The target was the bulb-type lectin domain of the putative G-type lectin S-receptor-like serine/threonine-protein kinase At1g61610 from Arabidopsis thaliana.

Target sequence: SNSFTRNHTIREGDSLISEDESFELGFFTPKNSTLRYVGIWYKNIEPQTVVWVANREKPLLDHKGALKIADDGNLVIVNGQNETIWSTNVEPESNNTVAVLFKTGDLVLCSDSDRRKWYWES

Starting minibinder sequence: SKKEINKEPRELNKKTKEFVKEFMEYKKKGDNEGQMKAALKYRDLSPGVEEAVEKIKKMSPKEQAKALDELLKKVLEDREERVMELEELYIQQ

This is the structural model for those sequences.
Amino acid sequence: SNSFTRNHTIREGDSLISEDESFELGFFTPKNSTLRYVGIWYKNIEPQTVVWVANREKPLLDHKGALKIADDGNLVIVNGQNETIWSTNVEPESNNTVAVLFKTGDLVLCSDSDRRKWYWES
Amino acid sequence: SKKEINKEPRELNKKTKEFVKEFMEYKKKGDNEGQMKAALKYRDLSPGVEEAVEKIKKMSPKEQAKALDELLKKVLEDREERVMELEELYIQQ
């Protein structure tokens, strides 16, 4: 799946995969680190080449994090204590939003009813 | 400021995506010369690309394909090291 809405939560072991299978969004730990992040990388290229990181300033300290759409329609990362550590911090016109991973490797938060209305992009 | 700190990693990631797209499109076509031209176009991602391409040009087509796979790996490894230097993500242990 290349997208998700408020009805789904992306957790450890889950991922989004772009329609052409070029990019994957999920949880990872960088080389020589014990910290956990949400990022986008090339699905089928070695070495793992991460082209975007969401929570670079506030890493997850374990594998209990979740990426989800909050009640206000923002895309957020929460830790195992359900504390928000990262957010798109936009004001969508409604909370009916969708996060879409495009074949360009861009993650976009847009209106689910009108996917040409973009609220945020990576 | 936060914008200035993130500027070069964003540009590097954008350039990386452009390189990989063009390089892999030529690979799908079996176009070794196209792959070499793409590597040269984006040579600022990795030191020594010009020297590597000159060596690859002298190989048979089958050896070129193998060497180009290794060149991609080298470029991406060098780029990853640079990303680590520019972003606190990989430096903070």

All structures and effects described here were computed with a structural model, so they are plausible predictions that no experiment has checked.

## Trial 1: E87->L

E87->L, in the binder's helix 4, was predicted to boost binding greatly. The starting design could not be placed reliably on the target, whereas the mutant settled with L87 against target Y37, V53 and R56. The aromatic ring, the valine and the aliphatic stem of the arginine probably offered a surface that suited leucine and made a carboxylate costly to bury. This variant became the parent sequence.

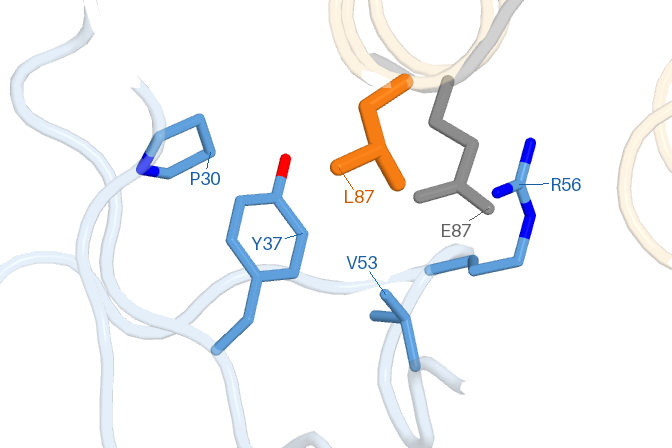
E87->L near target P30, Y37, V53 and R56, with the old binder laid onto the new pose (old side chain gray, new one orange, target residues blue). The close-ups each come from a single predicted structure, whose polar contacts are dashed; the text goes by what most predictions agree on, which may be fewer bonds.

## Trial 2: K17->V

In helix 1, K17->V was expected to hurt badly. The lysine had lain against target F23 and V51, hydrogen-bonded to the backbone of T104 and formed a salt bridge with D106. With valine, the binder no longer had a well-defined position. A short hydrocarbon presumably could not replace a long chain ending in a positive charge, and K17 was kept.

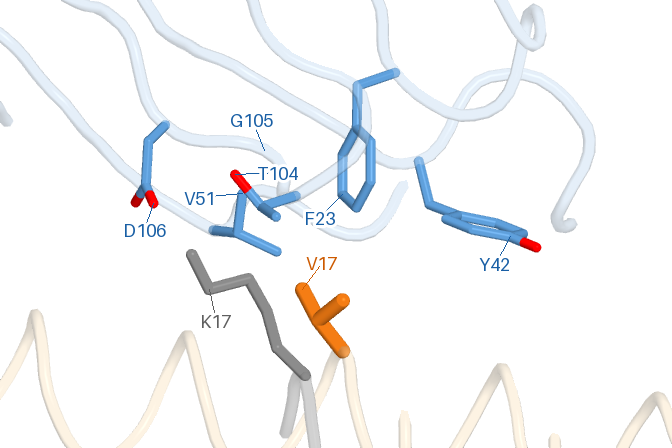
K17->V with target F23, Y42, V51, T104, G105 and D106.

## Trial 3: P9->L

P9->L was predicted to help. Proline had rested against target R56, which leucine only grazed, so direct contact hardly explained the gain. Elsewhere, binder K2 gained a salt bridge with target E57 and binder E80 met target Q48, while binder K17 and M84 left target F23 and V50, respectively. Removing a proline may have made helix 1 more regular. L9 joined the parent sequence.

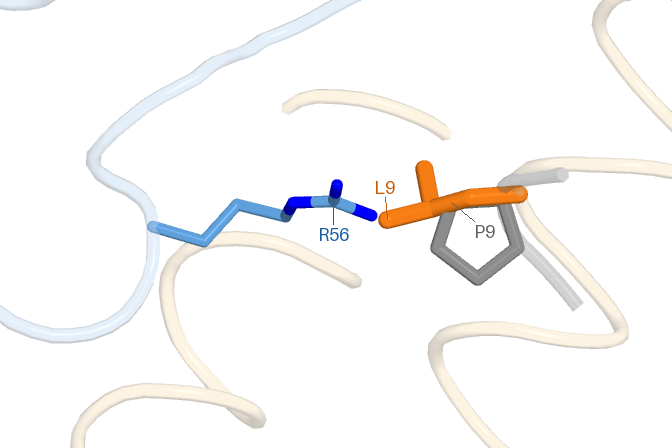
P9->L beside target R56.

## Trial 4: V20->F

The prediction for V20->F was sharply diminished binding. Valine in helix 1 had sat against target Y42, and with phenylalanine no convincing arrangement of the complex emerged. The likeliest reading was that the ring was too bulky for the space beside the tyrosine. The parent sequence kept V20.

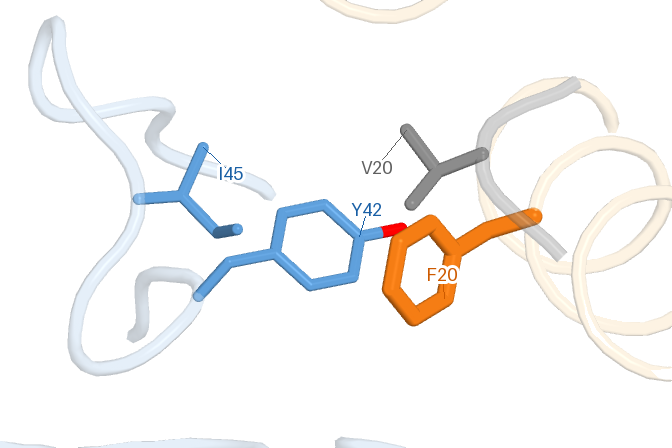
V20->F beside target Y42 and I45.

## Trial 5: M84->D

M84->D, in helix 4, was expected to make little difference. Methionine had touched target P30, while aspartate formed a salt bridge with K31 in the same loop. Binder L9 gained contact with target R56, but binder N6 lost its hydrogen bond to that arginine, and binder E80 came away from target Q48 and T49. Gains and losses may have cancelled, and M84 stayed.

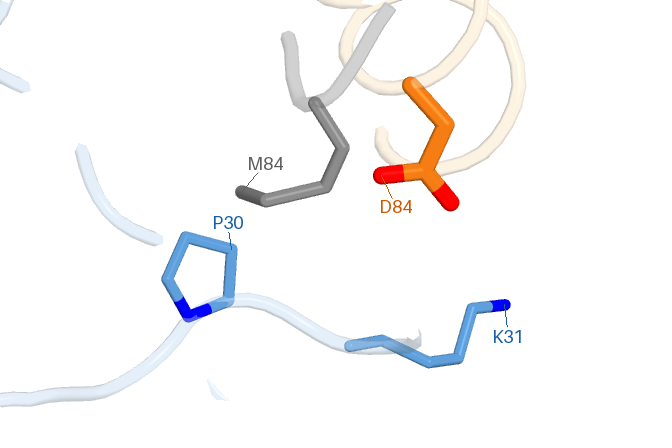
M84->D with target P30 and K31.

## Trial 6: E80->N

A slight boost in binding was predicted for E80->N. Glutamate in helix 4 had contacted target Q48 and T49 and hydrogen-bonded to the backbone of V50. Asparagine bonded to the backbone of target Q48 instead, and binder K17 regained target F23. A neutral amide, able to donate as well as accept hydrogen bonds, may have suited this loop a little better than a charge. N80 was carried forward.

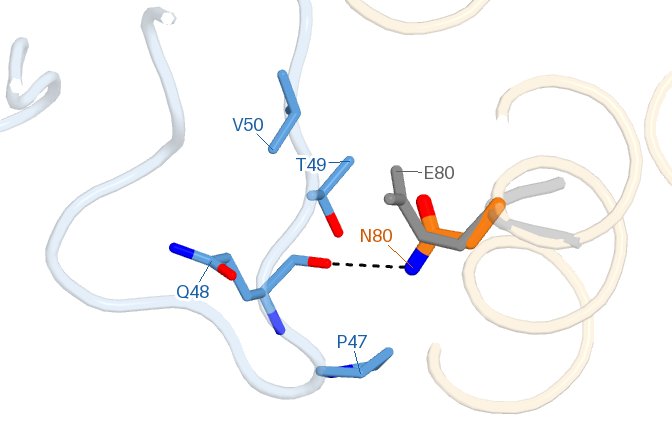
E80->N with target P47, Q48, T49 and V50.

## Trial 7: N80->Q

N80->Q left predicted binding about the same. The longer amide exchanged the hydrogen bond to the target's Q48 backbone for one to the V50 backbone, and lay against T49 and V50. Binder L87 picked up target Y37, while binder K17 lost target F23. Either amide apparently could find a backbone partner in this loop. The parent sequence retained N80.

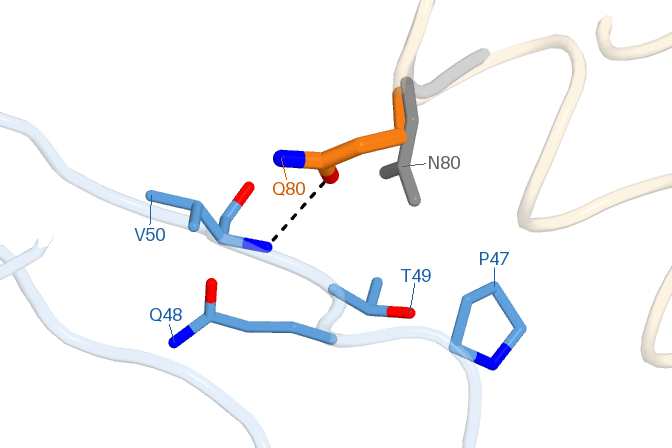
N80->Q with target P47, Q48, T49 and V50.

## Trial 8: L76->I

L76->I was predicted to diminish binding. Leucine in helix 4 had leaned on target P47, and isoleucine reached both P47 and T49. Binder K17 and V20 also gained target Y42 and I45, respectively, so the contacts did not explain the loss. Branching close to the backbone may have fitted this part of the helix less well. L76 was kept.

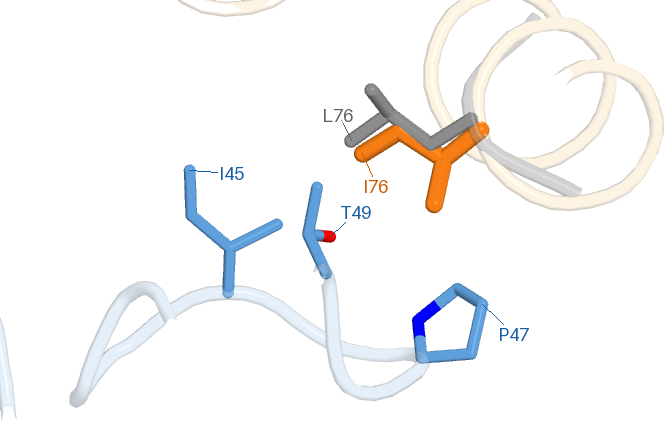
L76->I near target I45, P47 and T49.

## Trial 9: N13->Y

N13->Y, in helix 1, was expected neither to help nor to hurt. Asparagine had touched target V51 and hydrogen-bonded to its backbone. Tyrosine gave up that bond but spread across target V50, V51 and W52. Binder L87 gained target Y37, while binder K17, R79 and M84 lost their packing against target F23, T49 and P30, respectively. The broader surface seemed only to offset what was lost, and N13 stayed.

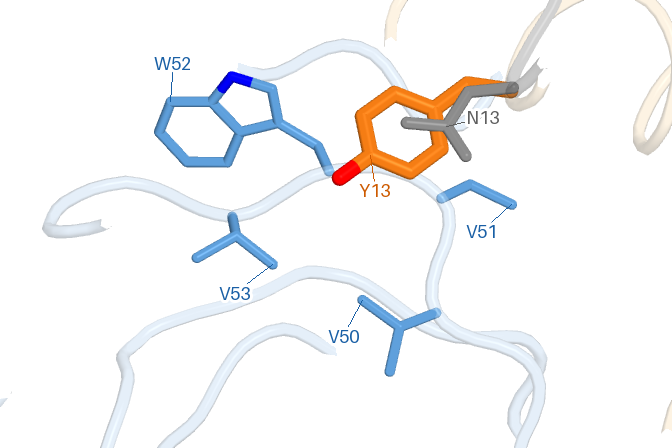
N13->Y with target V50, V51, W52 and V53.

## Trial 10: V20->I

Predicted binding was essentially unchanged by V20->I. Isoleucine preserved valine's contact with target Y42 and extended to I45. Binder M84 and L87 gained target N32 and Y37, respectively, and binder K17 lost target F23. The site that had rejected phenylalanine seemed to have room for an extra carbon on a valine-like frame, without rewarding it. The mutation was not carried forward.

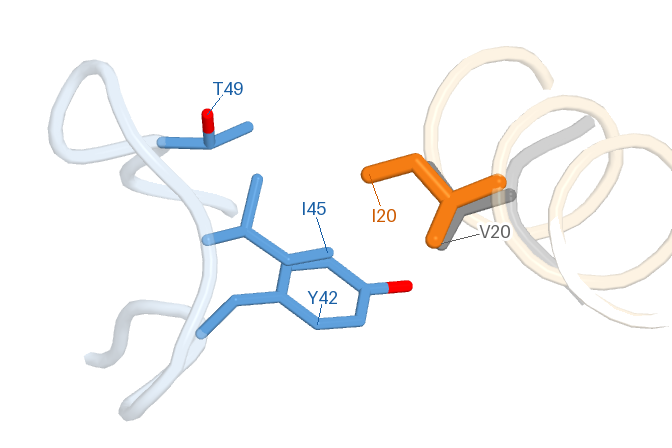
V20->I near target Y42, I45 and T49.

## Trial 11: N80->L

N80->L was expected to hurt. Leucine made nonpolar contact with target P47 and V50, and binder I91 reached target L35, but the hydrogen bond to the target's Q48 backbone was gone. Glutamate, asparagine and glutamine had each bonded to this loop, which suggested that its backbone needed a polar partner more than hydrophobic cover. N80 remained.

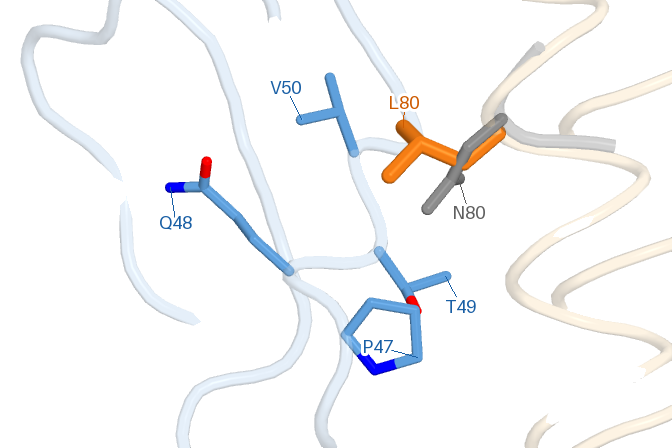
N80->L with target P47, Q48, T49 and V50.

## Trial 12: V20->L

With V20->L, binding was predicted to diminish. Like isoleucine, leucine kept target Y42 and added I45. Binder M84 gained target N32 and S33, while binder K17 and E77 lost target F23 and P47, respectively. Since leucine and isoleucine are the same size, shape probably mattered: branching farther from the backbone, as in phenylalanine, may have crowded the interface. V20 was retained.

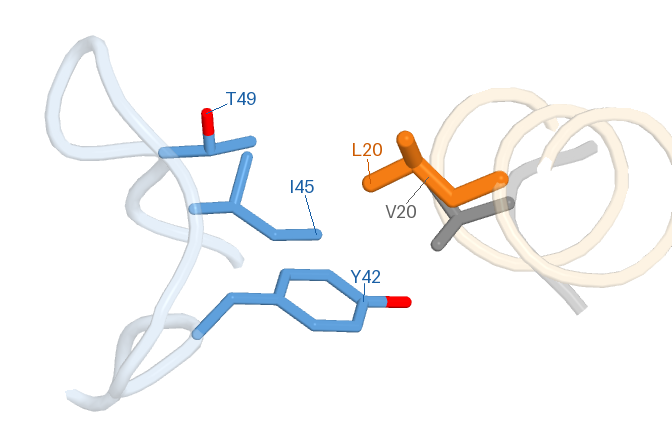
V20->L near target Y42, I45 and T49.

## Trial 13: R79->T

In helix 4, R79->T was predicted to hurt. Arginine had run along target T49 and hydrogen-bonded to the backbone of V50, whereas threonine scarcely reached T49 and made no such bond. Binder L76 also shifted from target P47 to I45 and T49. Threonine was probably too short to hold the loop in the same way, and R79 stayed.

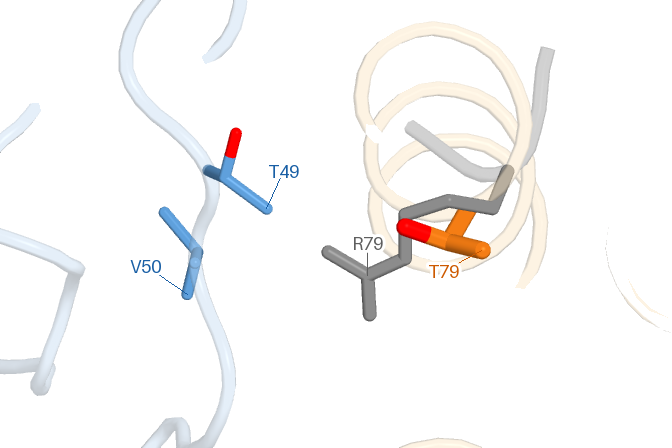
R79->T beside target T49 and V50.

## Trial 14: N6->S

N6->S was predicted to diminish binding slightly. Asparagine in helix 1 had hydrogen-bonded to target R56, which the shorter serine only brushed, and binder I91 lost target P59. The missing bond may have contributed, although it had also disappeared with M84->D at no net cost. The parent sequence kept N6.

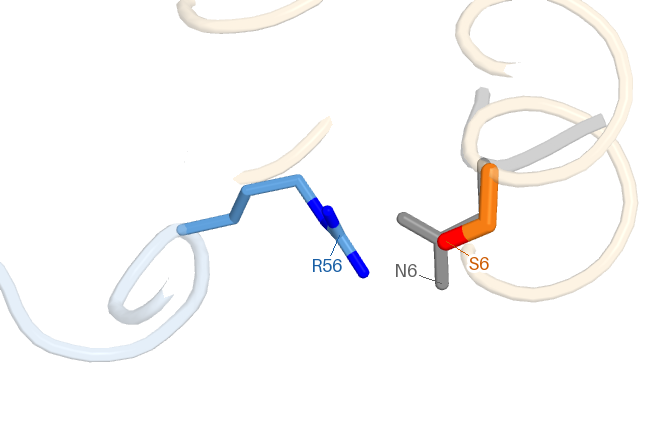
N6->S beside target R56.

## Trial 15: N13->E

No appreciable change in binding was predicted for N13->E. Glutamate stayed against target V51 without asparagine's backbone hydrogen bond. Binder L87 and I91 gained target Y37 and L35, respectively, while binder K2 lost its salt bridge with target E57 and binder K17 left target F23. As with tyrosine, the hydrogen bond at position 13 looked dispensable. The mutation was set aside.

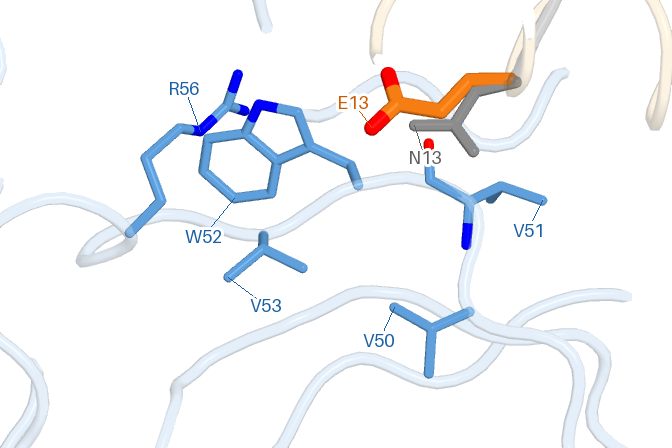
N13->E with target V50, V51, W52, V53 and R56.

## Trial 16: K73->W

K73->W, in helix 4, was expected to be roughly neutral. Lysine had only skimmed target E46 and P47, and tryptophan lay against both. Binder E77 traded target P47 for a salt bridge with target K31, and binder K17 lost target F23. Covering more of what was probably the rim of the interface brought no clear benefit, so K73 remained.

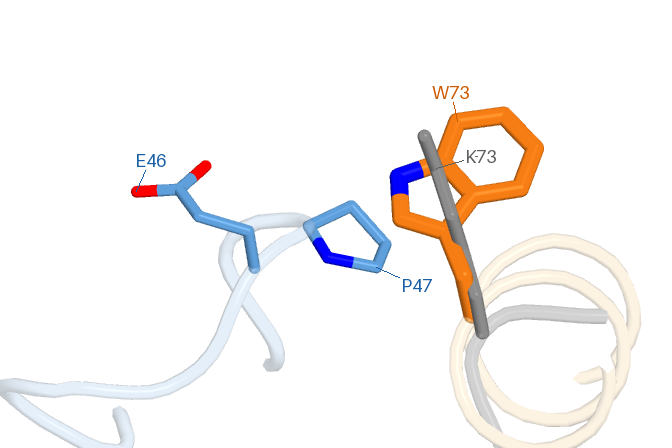
K73->W beside target E46 and P47.

## Trial 17: N13->V

N13->V had little effect on predicted binding. Valine maintained the contact with target V51, though its side chain could not hydrogen-bond. Binder M84 and L87 gained target S33 and Y37, respectively, and binder K17 lost target F23. With aromatic, acidic and small hydrophobic replacements all tolerated, position 13 appeared permissive. The parent sequence was unchanged.

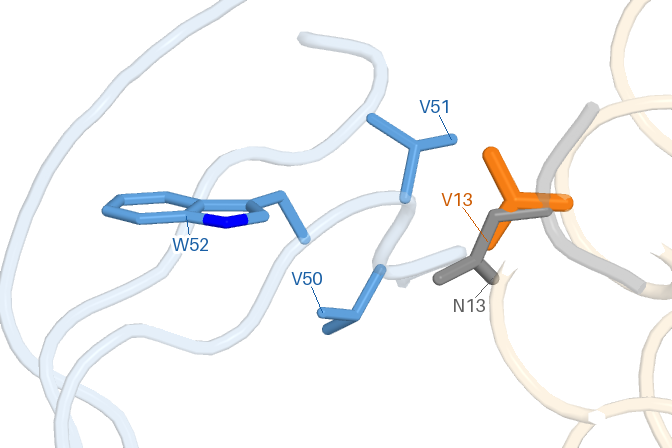
N13->V with target V50, V51 and W52.

## Trial 18: Y90->E

Binding was predicted to hold about steady with Y90->E, near the end of helix 4. Both side chains contacted target R56 and E57. Glutamate added a salt bridge with R56 but brought its charge close to E57, so attraction and repulsion may have balanced. Binder M84 and I91 gained target N32 and L35, while binder K2, K17 and L87 lost target E57, F23 and V53, respectively. Y90 was kept.

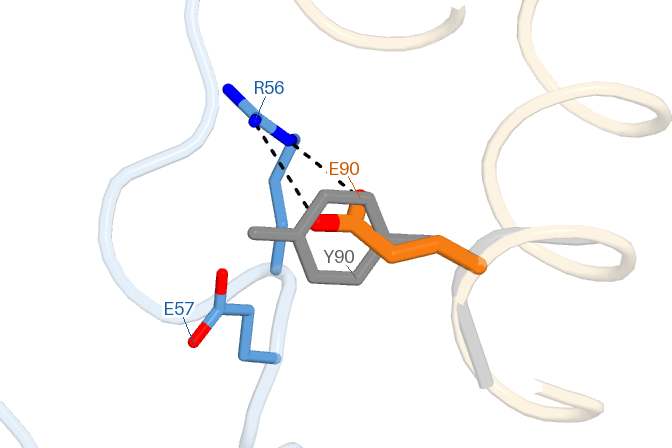
Y90->E beside target R56 and E57.

## Trial 19: R79->H

R79->H was expected to leave binding much as it was. Histidine reproduced arginine's contact with target T49 and its hydrogen bond to the V50 backbone, which binder N80 now bonded to as well. Binder L76 and M84 gained target T49 and S33, respectively, and binder E77 lost target P47. Set beside threonine, this suggested that reach and hydrogen bonding mattered more than a fixed positive charge. R79 stayed.

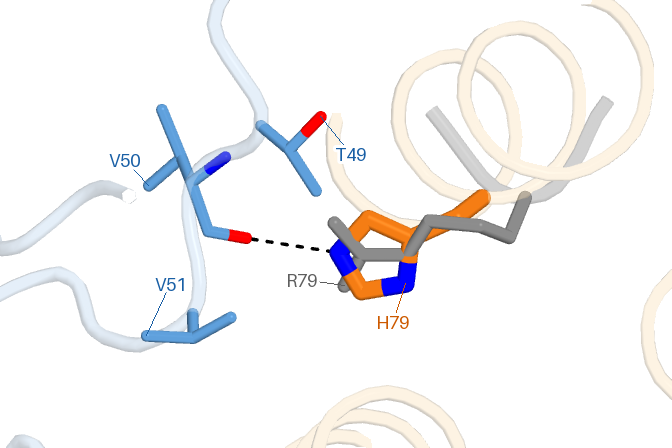
R79->H with target T49, V50 and V51.

## The final design

The best design was the parent sequence from trial 6, carrying P9->L + E80->N + E87->L. It had a confidently modelled interface and was predicted to bind far better than the start.

Final sequence: SKKEINKELRELNKKTKEFVKEFMEYKKKGDNEGQMKAALKYRDLSPGVEEAVEKIKKMSPKEQAKALDELLKKVLEDRNERVMELLELYIQQ

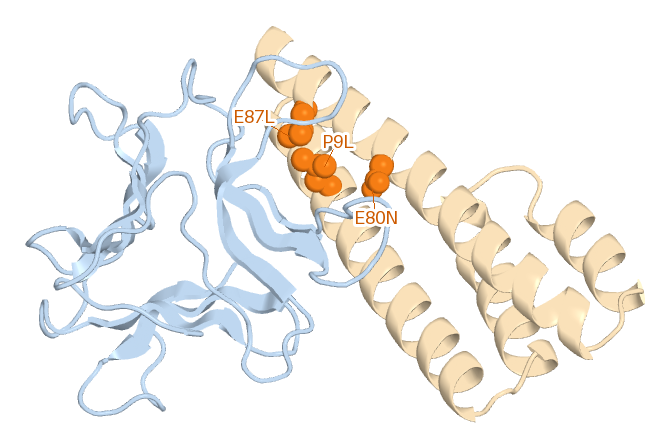
The final complex, with the target pale blue, the binder pale orange and side chains that differ from the start as orange spheres.

## What the target wants from a binder

The predictions favored an interface carried by binder helices 1 and 4, with the largest effects at positions 87, 17 and 20. They called for a hydrophobic leucine at 87 against target V53, a long, positively charged lysine at 17 reaching target T104 and D106, and a compact, beta-branched valine or isoleucine at 20 against target Y42.

Along the target loop from P47 to V50, they favored leucine at binder position 76 and side chains that hydrogen-bonded to the loop's backbone: arginine or histidine at 79, and a neutral amide at 80. In helix 1, leucine was preferred to proline at 9, and asparagine slightly to serine at 6. Binder positions 13, 73, 84 and 90 tolerated the replacements tried, with no net gain from larger rings or new salt bridges.

The predictions argued most strongly against glutamate at binder position 87, valine at 17 and phenylalanine at 20. They also disfavored leucine at 20, isoleucine at 76, and side chains at 79 or 80 that were too short or too nonpolar to hydrogen-bond to the target's backbone.